# Side-chain swaps in a minibinder for a Rhodococcus DUF7426 protein

The target is a DUF7426 domain-containing protein from Rhodococcus.

Target sequence: MATELDDLSLHLDPSLYLPIRGTVYEITAPTITEADRIRELIWAKPLGAEELHDEIVTMLGASHAKMAADGVLSPERDHAGMTALVHFGASAILGRAYWEFEHLASRIDIAALIAGLEKS

Starting minibinder: NDDIEEEVEKLERLLMRYYRGYLKRAKEYLEENYDGEENEKMYKKVYKYFRKKARKFAKSFFKSQ

The two are predicted to dock like this:
Amino acid sequence: MATELDDLSLHLDPSLYLPIRGTVYEITAPTITEADRIRELIWAKPLGAEELHDEIVTMLGASHAKMAADGVLSPERDHAGMTALVHFGASAILGRAYWEFEHLASRIDIAALIAGLEKS
Amino acid sequence: NDDIEEEVEKLERLLMRYYRGYLKRAKEYLEENYDGEENEKMYKKVYKYFRKKARKFAKSFFKSQ
């Protein structure tokens, strides 16, 4: 006897929802082929800046245009895209951890950091 | 627990990708301001600084699960 279950869409919403300053952006799950590619991407050696930007834009999909129209800041867009890559390419829990990681690194003065490390 | 330590290491590795821009800028600064062995020694200190931050966060996150 063959068994046919209900359509999975009745039970599963595979999207990732990222709230930025009160607006929730939906990131659509990749296909199997794209997910496999992303899995290899996130564990490979780092991409150049332009390649990473392209991967972020691709990952965000339709929500990239919405973020741009809403005035989402470049570091916010980048963090959202990286979170989505980790979420779909590694795991939901690692994606959540990445989302919560402090995004203050863009304010590090390298010269000041090195001067401080010299004195210690 | 072995499972938590493995997840901490995975998260640390992903977070170090977040820091790679800072590591690149540090390397460039050191190339212009430090020579030879001192450049390499200082870069290791910078790398350890960022790794320590990433690992501290990763451990805290998984302990709060």
């Amino acid at each position: 006897m063959a068994t046919e279950l209900d359509d999975l869409s009745l039970h599963l919403d595979p999207s990732l929802y990222l709230p930025i300053r009160g607006t929730v952006y939906e990131i659509t799950a990749p296909t199997i082929t794209e997910a496999d590619r992303i899995r290899e991407l996130i564990w490979a050696k780092p991409l150049g800046a332009e390649e990473l930007h392209d991967e972020i834009v691709t990952m965000l999909g339709a929500s990239h245009a919405k973020m741009a129209a809403d005035g989402v800041l470049s570091p916010e867009r980048d963090h959202a895209g990286m979170t989505a890559l980790v979420h779909f390419g590694a795991s939901a829990i690692l994606g959540r951890a990445y989302w919560e990681f402090e995004h203050l690194a863009s304010r590090i003065d390298i010269a000041a950091l090195i001067a401080g490390l010299e004195k210690s | 627990n072995d499972d938590i330590e493995e997840e901490v290491e995975k998260l640390e590795r992903l977070l170090m990708r977040y820091y790679r821009g800072y590591l690149k800028r540090a390397k460039e600064y050191l190339e212009e301001n430090y020579d030879g062995e001192e450049n390499e020694k200082m870069y290791k200190k910078v790398y350890k600084y960022f790794r320590k931050k990433a690992r501290k966060f990763a451990k805290s996150f998984f302990k709060s699960q």

All structures and binding effects here are computed predictions, and only experiments could confirm them.

## Trial 1: Y34V

Swapping binder Y34 for valine gives a predicted loss against the template, the best design so far and at this point the starting one. From its loop, Y34 rests against target I114 and E118 and hydrogen-bonds to E118. V34 makes no lasting contact with the target, probably because it has neither the reach of the ring nor a hydroxyl for the acid. The template keeps Y34.

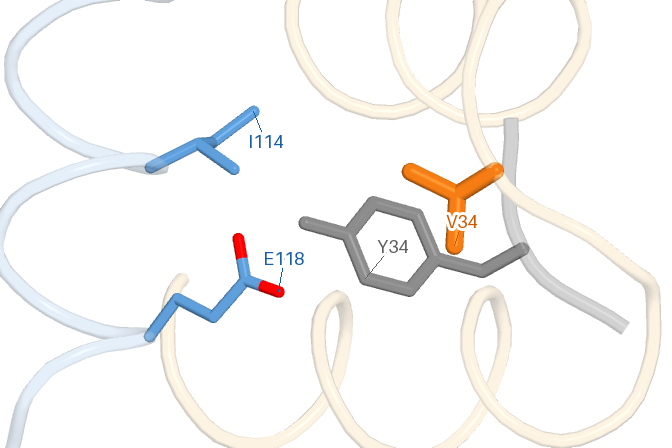
Y34V beside target I114 and E118, with the old side chain in gray, the new one in orange and target residues in blue. Throughout, dashed lines are the polar contacts of just the one model drawn; the description keeps to bonds found in a majority of the models.

## Trial 2: M42A

With M42A, the modelled interaction gets weaker. M42, on the binder's second helix, lies across target I114, L117 and E118, and alanine loses hold of them all. Binder K45 picks up a contact with target L117, but this apparently cannot replace the long, nonpolar methionine. The swap is dropped.

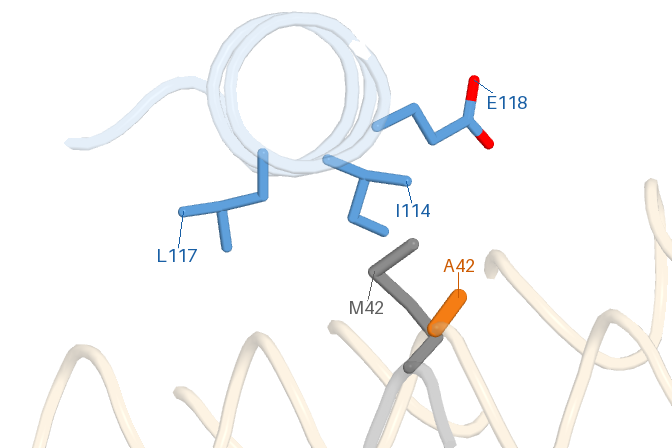
M42A with target I114, L117 and E118.

## Trial 3: Y19L, A26G, Y49H

Together, Y19L, A26G and Y49H make the modelled interface deteriorate sharply. On the first helix, binder L19 keeps the tyrosine's contact with target F101 but loses A105, and G26 only grazes target I110, where alanine sat snugly. On the second, H49 retains target L113 and adds L117.

Glycine tends to destabilize helices, and histidine is rather polar for a pair of leucines. Either could contribute, but the swaps are not tested separately, and none is kept.

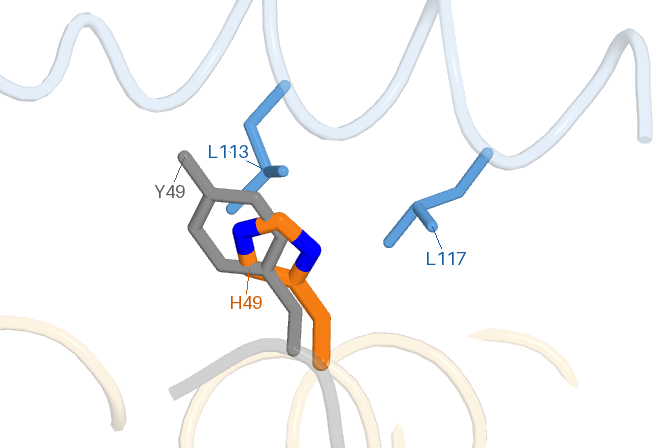
Y49H with target L113 and L117.

## Trial 4: L11Y

L11Y is far inferior by the score. In the template, L11 on the first helix fits against target L94 and A97. The variant cannot be placed reliably on the target, so its contacts are unknown. A plausible inference is that this nonpolar site has too little room for a ring and its hydroxyl. L11 stays.

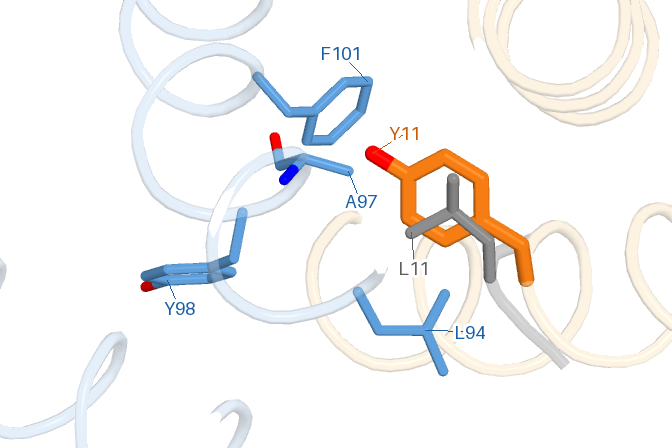
L11Y with target L94, A97, Y98 and F101.

## Trial 5: R13K

R13K leaves the modelled interaction essentially unchanged. Both side chains extend from the first helix to lie against target W43. Each offers a hydrocarbon stem and a positive tip, features that suit a tryptophan ring and may explain the tie. Binder Y19 loses its contact with target A105 at no evident cost. The template retains R13.

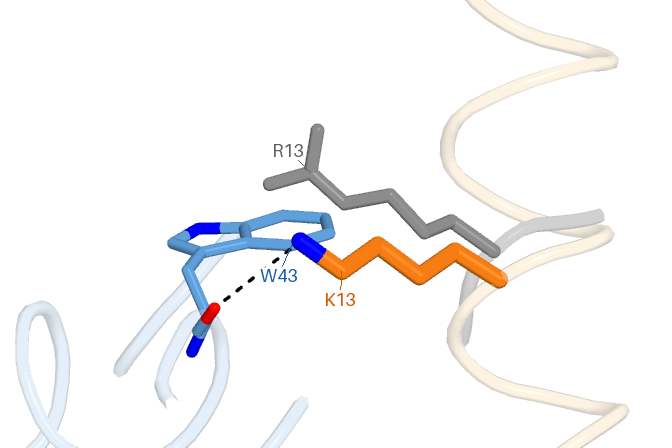
R13K with target W43.

## Trial 6: F57I

The modelled interface deteriorates with F57I. F57, on the second helix, covers target A97, E100 and F101. Isoleucine holds F101 and meets H103 but gives up A97 and E100, while binder L15 loses target Y98. A flat ring seems to fill this site better than a shorter, branched chain, and F57 remains.

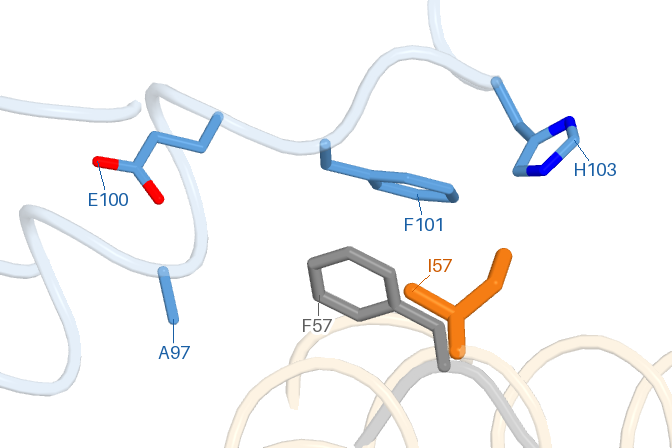
F57I with target A97, E100, F101 and H103.

## Trial 7: M42Y

M42Y brings a predicted loss. Of the methionine's partners on the target, tyrosine keeps E118 and loses the hydrophobic I114 and L117. As with alanine, binder K45 comes into contact with L117 without rescuing the design. Since both a small residue and a rigid ring fall short, methionine's combination of length and flexibility probably matters. It stays in the template.

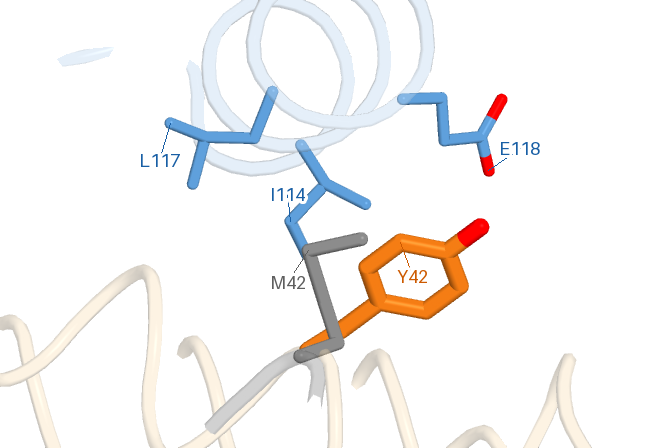
M42Y with target I114, L117 and E118.

## Trial 8: A26Y, Y29F, V46K

The combination of A26Y, Y29F and V46K produces a large predicted loss. In the template, binder A26 meets target I110, Y29 spans I110, A111 and I114, and V46 touches I114 and L117. No dependable binding arrangement emerges for the variant. Crowding at position 26 or a charge against the nonpolar patch at 46 could be responsible, though the lost hydroxyl at 29 cannot be excluded. All are discarded.

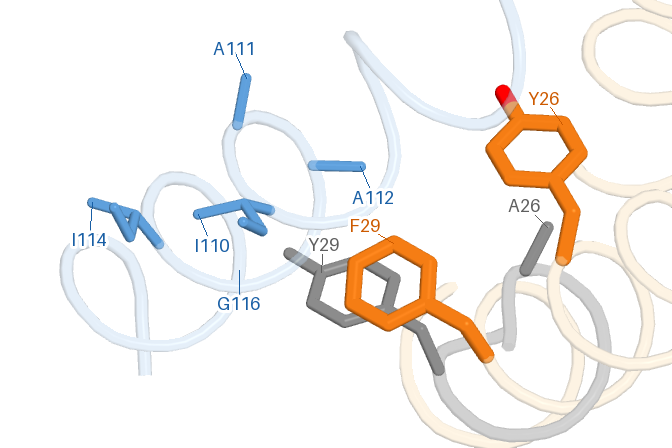
Y29F and A26Y with target I110, A111, A112, I114 and G116.

## Trial 9: Y18V

Y18V is about level with the template by the score. Y18, on the first helix, contacts target Y98, F101, H103 and A105, with a hydrogen bond to H103. Valine loses that bond and A105 but still reaches the aromatic residues, and binder R17 gains target L47. The large ring therefore appears dispensable, however well connected it looks. With no gain, the template is unchanged.

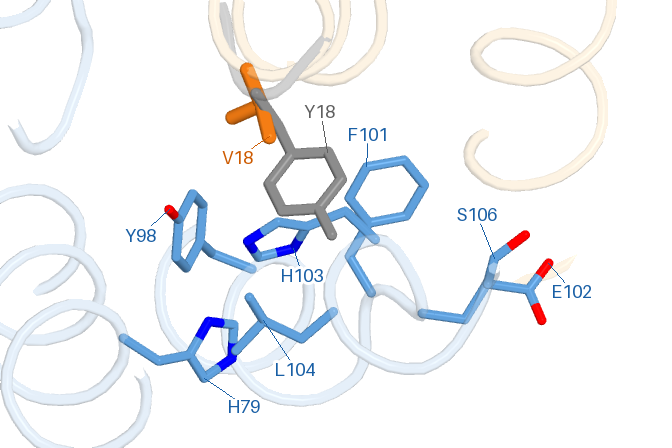
Y18V among target residues including Y98, F101 and H103.

## Trial 10: R13W, Y19V, K45E

When R13W, Y19V and K45E are combined, the modelled interaction gets much weaker. Binder W13 lies against target W43 as arginine did, and position 45 only brushes target L117 with either charge. The clearer change is at target F101, which V19 scarcely reaches and binder Y18 no longer contacts.

Uncovering F101 may contribute, as may valine's poor fit in helices, but the contacts cannot assign the loss to one swap. The set is dropped.

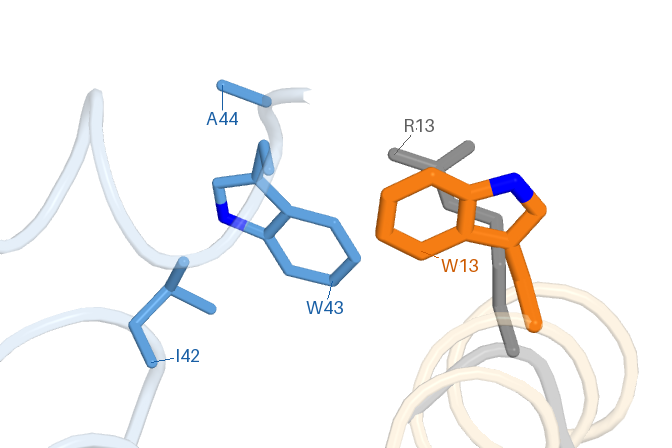
R13W with target I42, W43 and A44.

## Trial 11: L14A, L30V, Y49K

L14A, L30V and Y49K give a design that is far inferior by the score, and its position on the target is uncertain. In the template, binder L14 nestles among target W43, V86 and L94, L30 meets I114, and Y49 covers L113. Each swap shrinks a hydrophobic side chain or introduces a charge, so nonpolar contact may be lost at several sites at once. Their separate effects are unknown, and none is carried forward.

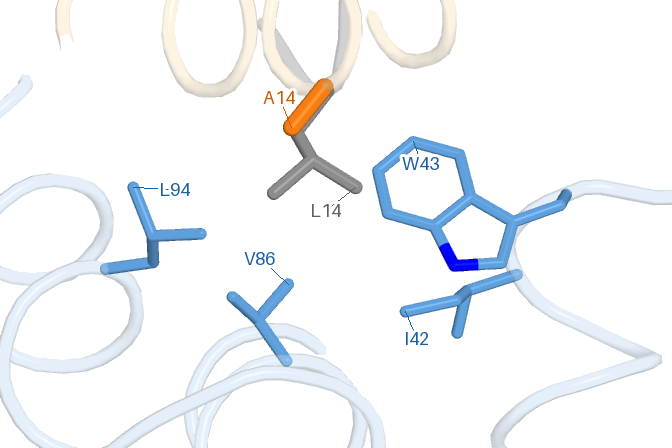
L14A with target I42, W43, V86 and L94.

## Trial 12: V46L

A predicted loss follows V46L. V46, on the second helix, touches target I114 and L117, whereas leucine trades I114 for L113. Farther away, binder R20 gains a salt bridge to target E51, and R17 loses a hydrogen bond to the backbone of target A44. Both residues at 46 are hydrophobic, so shape is the likelier issue, with the longer leucine perhaps nudging the binder out of place. V46 is retained.

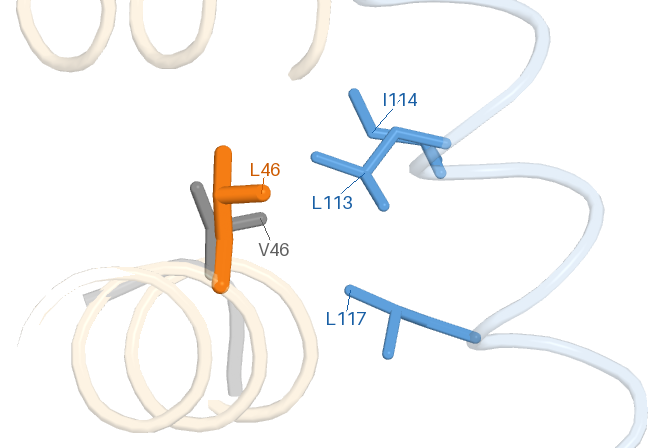
V46L with target L113, I114 and L117.

## Trial 13: R25S

R25S makes no appreciable difference to predicted binding. R25, on the first helix, only skims target I108 and I110, and serine stays marginally in touch with I110. The arginine seems to contribute little, and removing its charge brings no clear benefit. The template stays as it is.

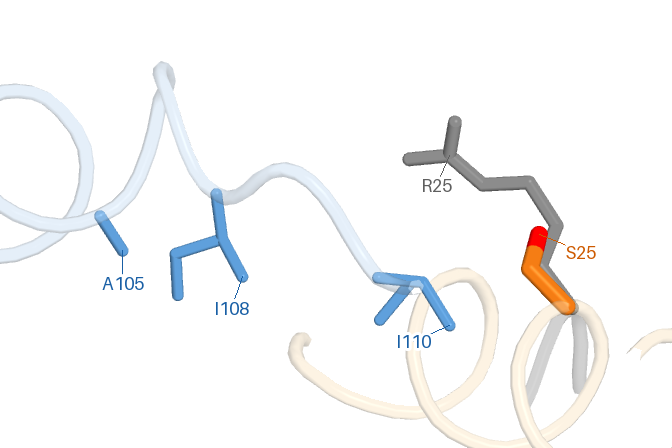
R25S with target A105, I108 and I110.

## Trial 14: L14E, L15F, Y29I

The modelled interface deteriorates severely with L14E, L15F and Y29I, and the prediction settles on no trustworthy placement. E14 would put an acid where leucine meets target W43, V86 and L94, a likely penalty because burying a charge is costly. F15 adds bulk where leucine contacts target Y98 and F101, and I29 removes the ring from target I110, A111 and I114. Any of these could contribute, and all are set aside.

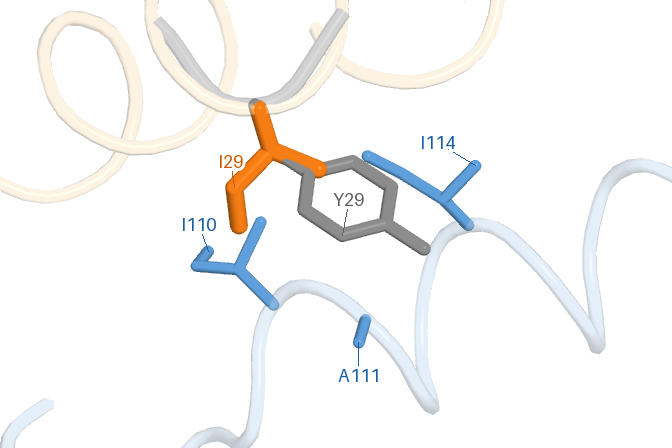
Y29I, overlaid on the template's pose, with target I110, A111 and I114.

## Trial 15: E7W, Y19R, R20W

E7W, Y19R and R20W, all on the first helix, leave the score about where it was. Binder W7 settles against target I93 and L94, where glutamate hardly made contact. R19 keeps target F101 but loses A105, and W20 forms no persistent contact, giving up the arginine's hold on target P46.

Gains and losses may cancel. Binder Y18 also loses target F101 here, so that change alone is unlikely to explain trial 10. The swaps are not adopted.

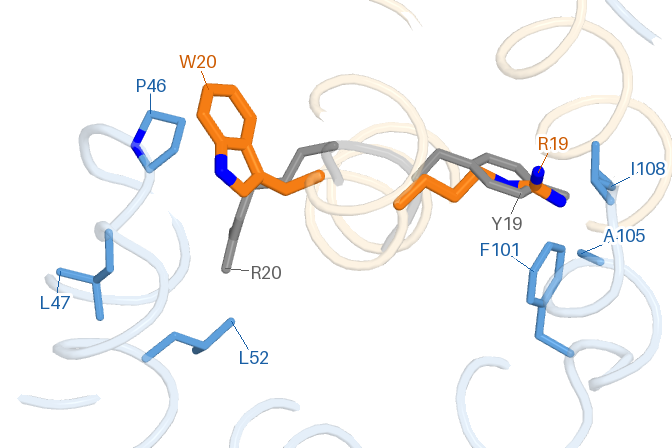
Y19R and R20W with target residues including P46, F101 and A105.

## Trial 16: R25E

With R25E, the modelled interface improves. Where arginine was only loosely engaged, binder E25 forms a salt bridge with target R107 and rests against I110. Binder R17 also rearranges, exchanging its hydrogen bond to the backbone of target A44 for bonds to the backbones of K45 and L47.

Serine at 25 made no difference, so the gain probably comes from supplying an opposite charge for R107, beyond simply removing a like one. This design becomes the template.

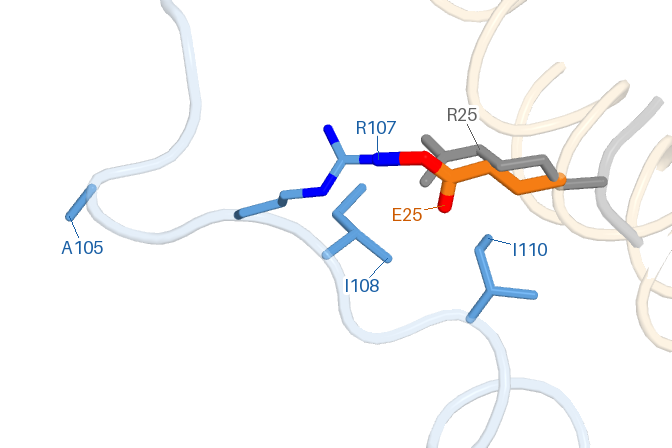
R25E with target A105, R107, I108 and I110.

## Trial 17: L30V, F57L, F61Y

Against the new template, L30V, F57L and F61Y cause a large predicted loss. Binder V30 nearly loses target I114. L57 trades target E100 for H103 while keeping F101, much as isoleucine did. Y61, also on the second helix, keeps target A97 but shifts from I93 toward E100 and F101.

The result fits a preference for a ring at 57, although the other swaps may share the blame. None is kept.

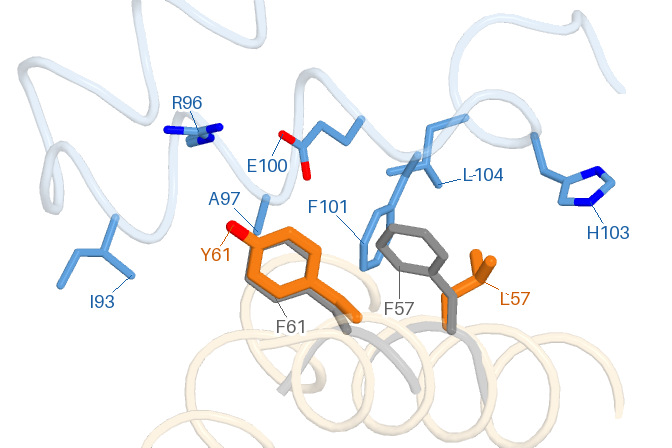
F61Y and F57L with target residues including I93, A97, E100, F101 and H103.

## Trial 18: R17Y, Y18A, E37D

R17Y, Y18A and E37D together are superior by the score. Binder R17 had hydrogen-bonded to the backbone of target L41, I42, K45 and L47. Y17 gives this up and lies against target L52 and M82. A18 loses target H79 but keeps Y98, F101 and H103, and its backbone accepts a hydrogen bond from Y98. Position 37 has no stable target contact before or after.

Nearby, binder L14 gains target I42, and R20 moves its salt bridge from target E51 to D78. A smaller residue at 18 may let the helix sit closer while Y17 covers nonpolar surface, but no swap can be credited alone. All three enter the template.

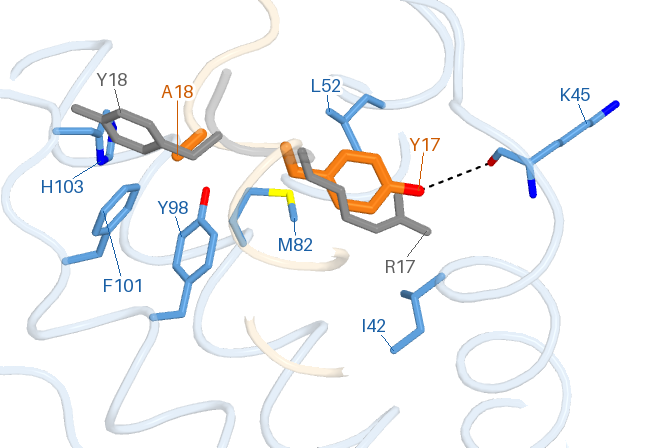
R17Y and Y18A with target residues including L52, M82, Y98, F101 and H103.

## Trial 19: A18H, D37E, F62M

The modelled interaction gets weaker with A18H, D37E and F62M. Binder H18 preserves the backbone hydrogen bond to target Y98 and the contacts with Y98 and F101, but exchanges H103 for E102. E37 remains off the interface. Near the end of the second helix, M62 only just reaches target I93 and L94, which phenylalanine covered. That thinner contact or the added bulk at 18 could explain the loss. The template is unchanged.

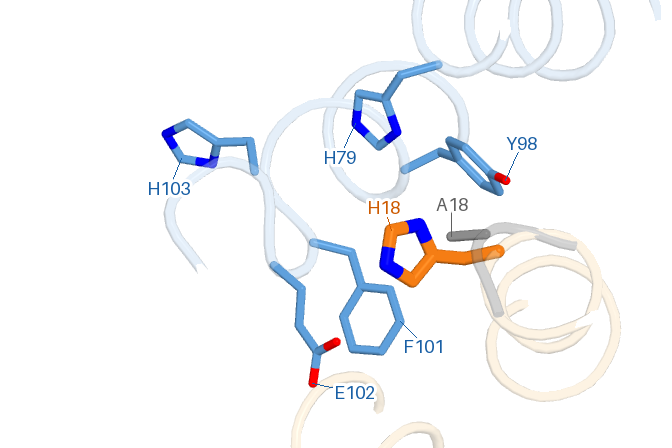
A18H with target H79, Y98, F101, E102 and H103.

## The final design

The best design comes from trial 18 and carries R17Y, Y18A, R25E and E37D. It is far superior to the start by the score, and its interface is predicted with confidence.

Final sequence: NDDIEEEVEKLERLLMYAYRGYLKEAKEYLEENYDGDENEKMYKKVYKYFRKKARKFAKSFFKSQ

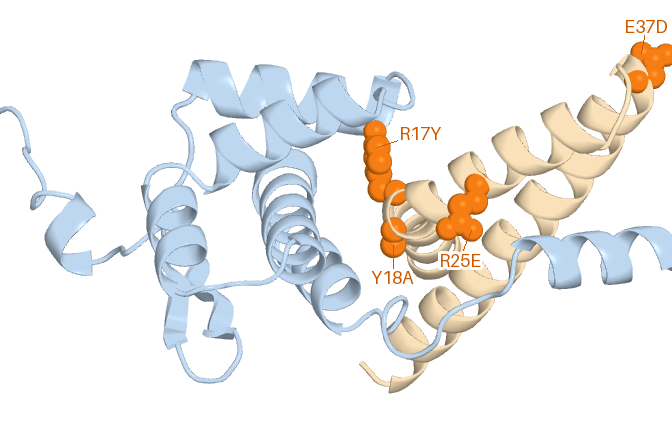
The whole final complex, with the target in pale blue, the binder in pale orange and side chains that differ from the start as orange spheres.

## What this target wants

The predictions favor close hydrophobic contact from both binder helices. Binder L11, L14 and L15 cover the surface around target W43, L94, A97 and Y98, while F57, F61 and F62 supply rings along target I93 to F101. Single swaps support leucine at 11 and phenylalanine at 57. Evidence for the others comes from contacts and combined swaps.

Along target I108 to E118, binder Y22, Y29, L30, Y49 and F50 provide broad coverage. Here the predictions favor a flexible methionine at 42, a compact valine at 46 and a tyrosine at 34 that can hydrogen-bond to target E118.

An acid at binder 25, facing target R107, is the only swap to give a predicted gain on its own. Tyrosine at 17 with alanine at 18 is favored as part of a set, accompanied by a salt bridge from binder R20 to target D78. Position 13 accepts arginine or lysine against target W43.

The predictions argue against tyrosine at 11 or 42, and against trimming the side chains at 34, 42 or 57. Less directly, they discourage glycine at 26 and charges at 14, 46 or 49, where the binder meets nonpolar target surface.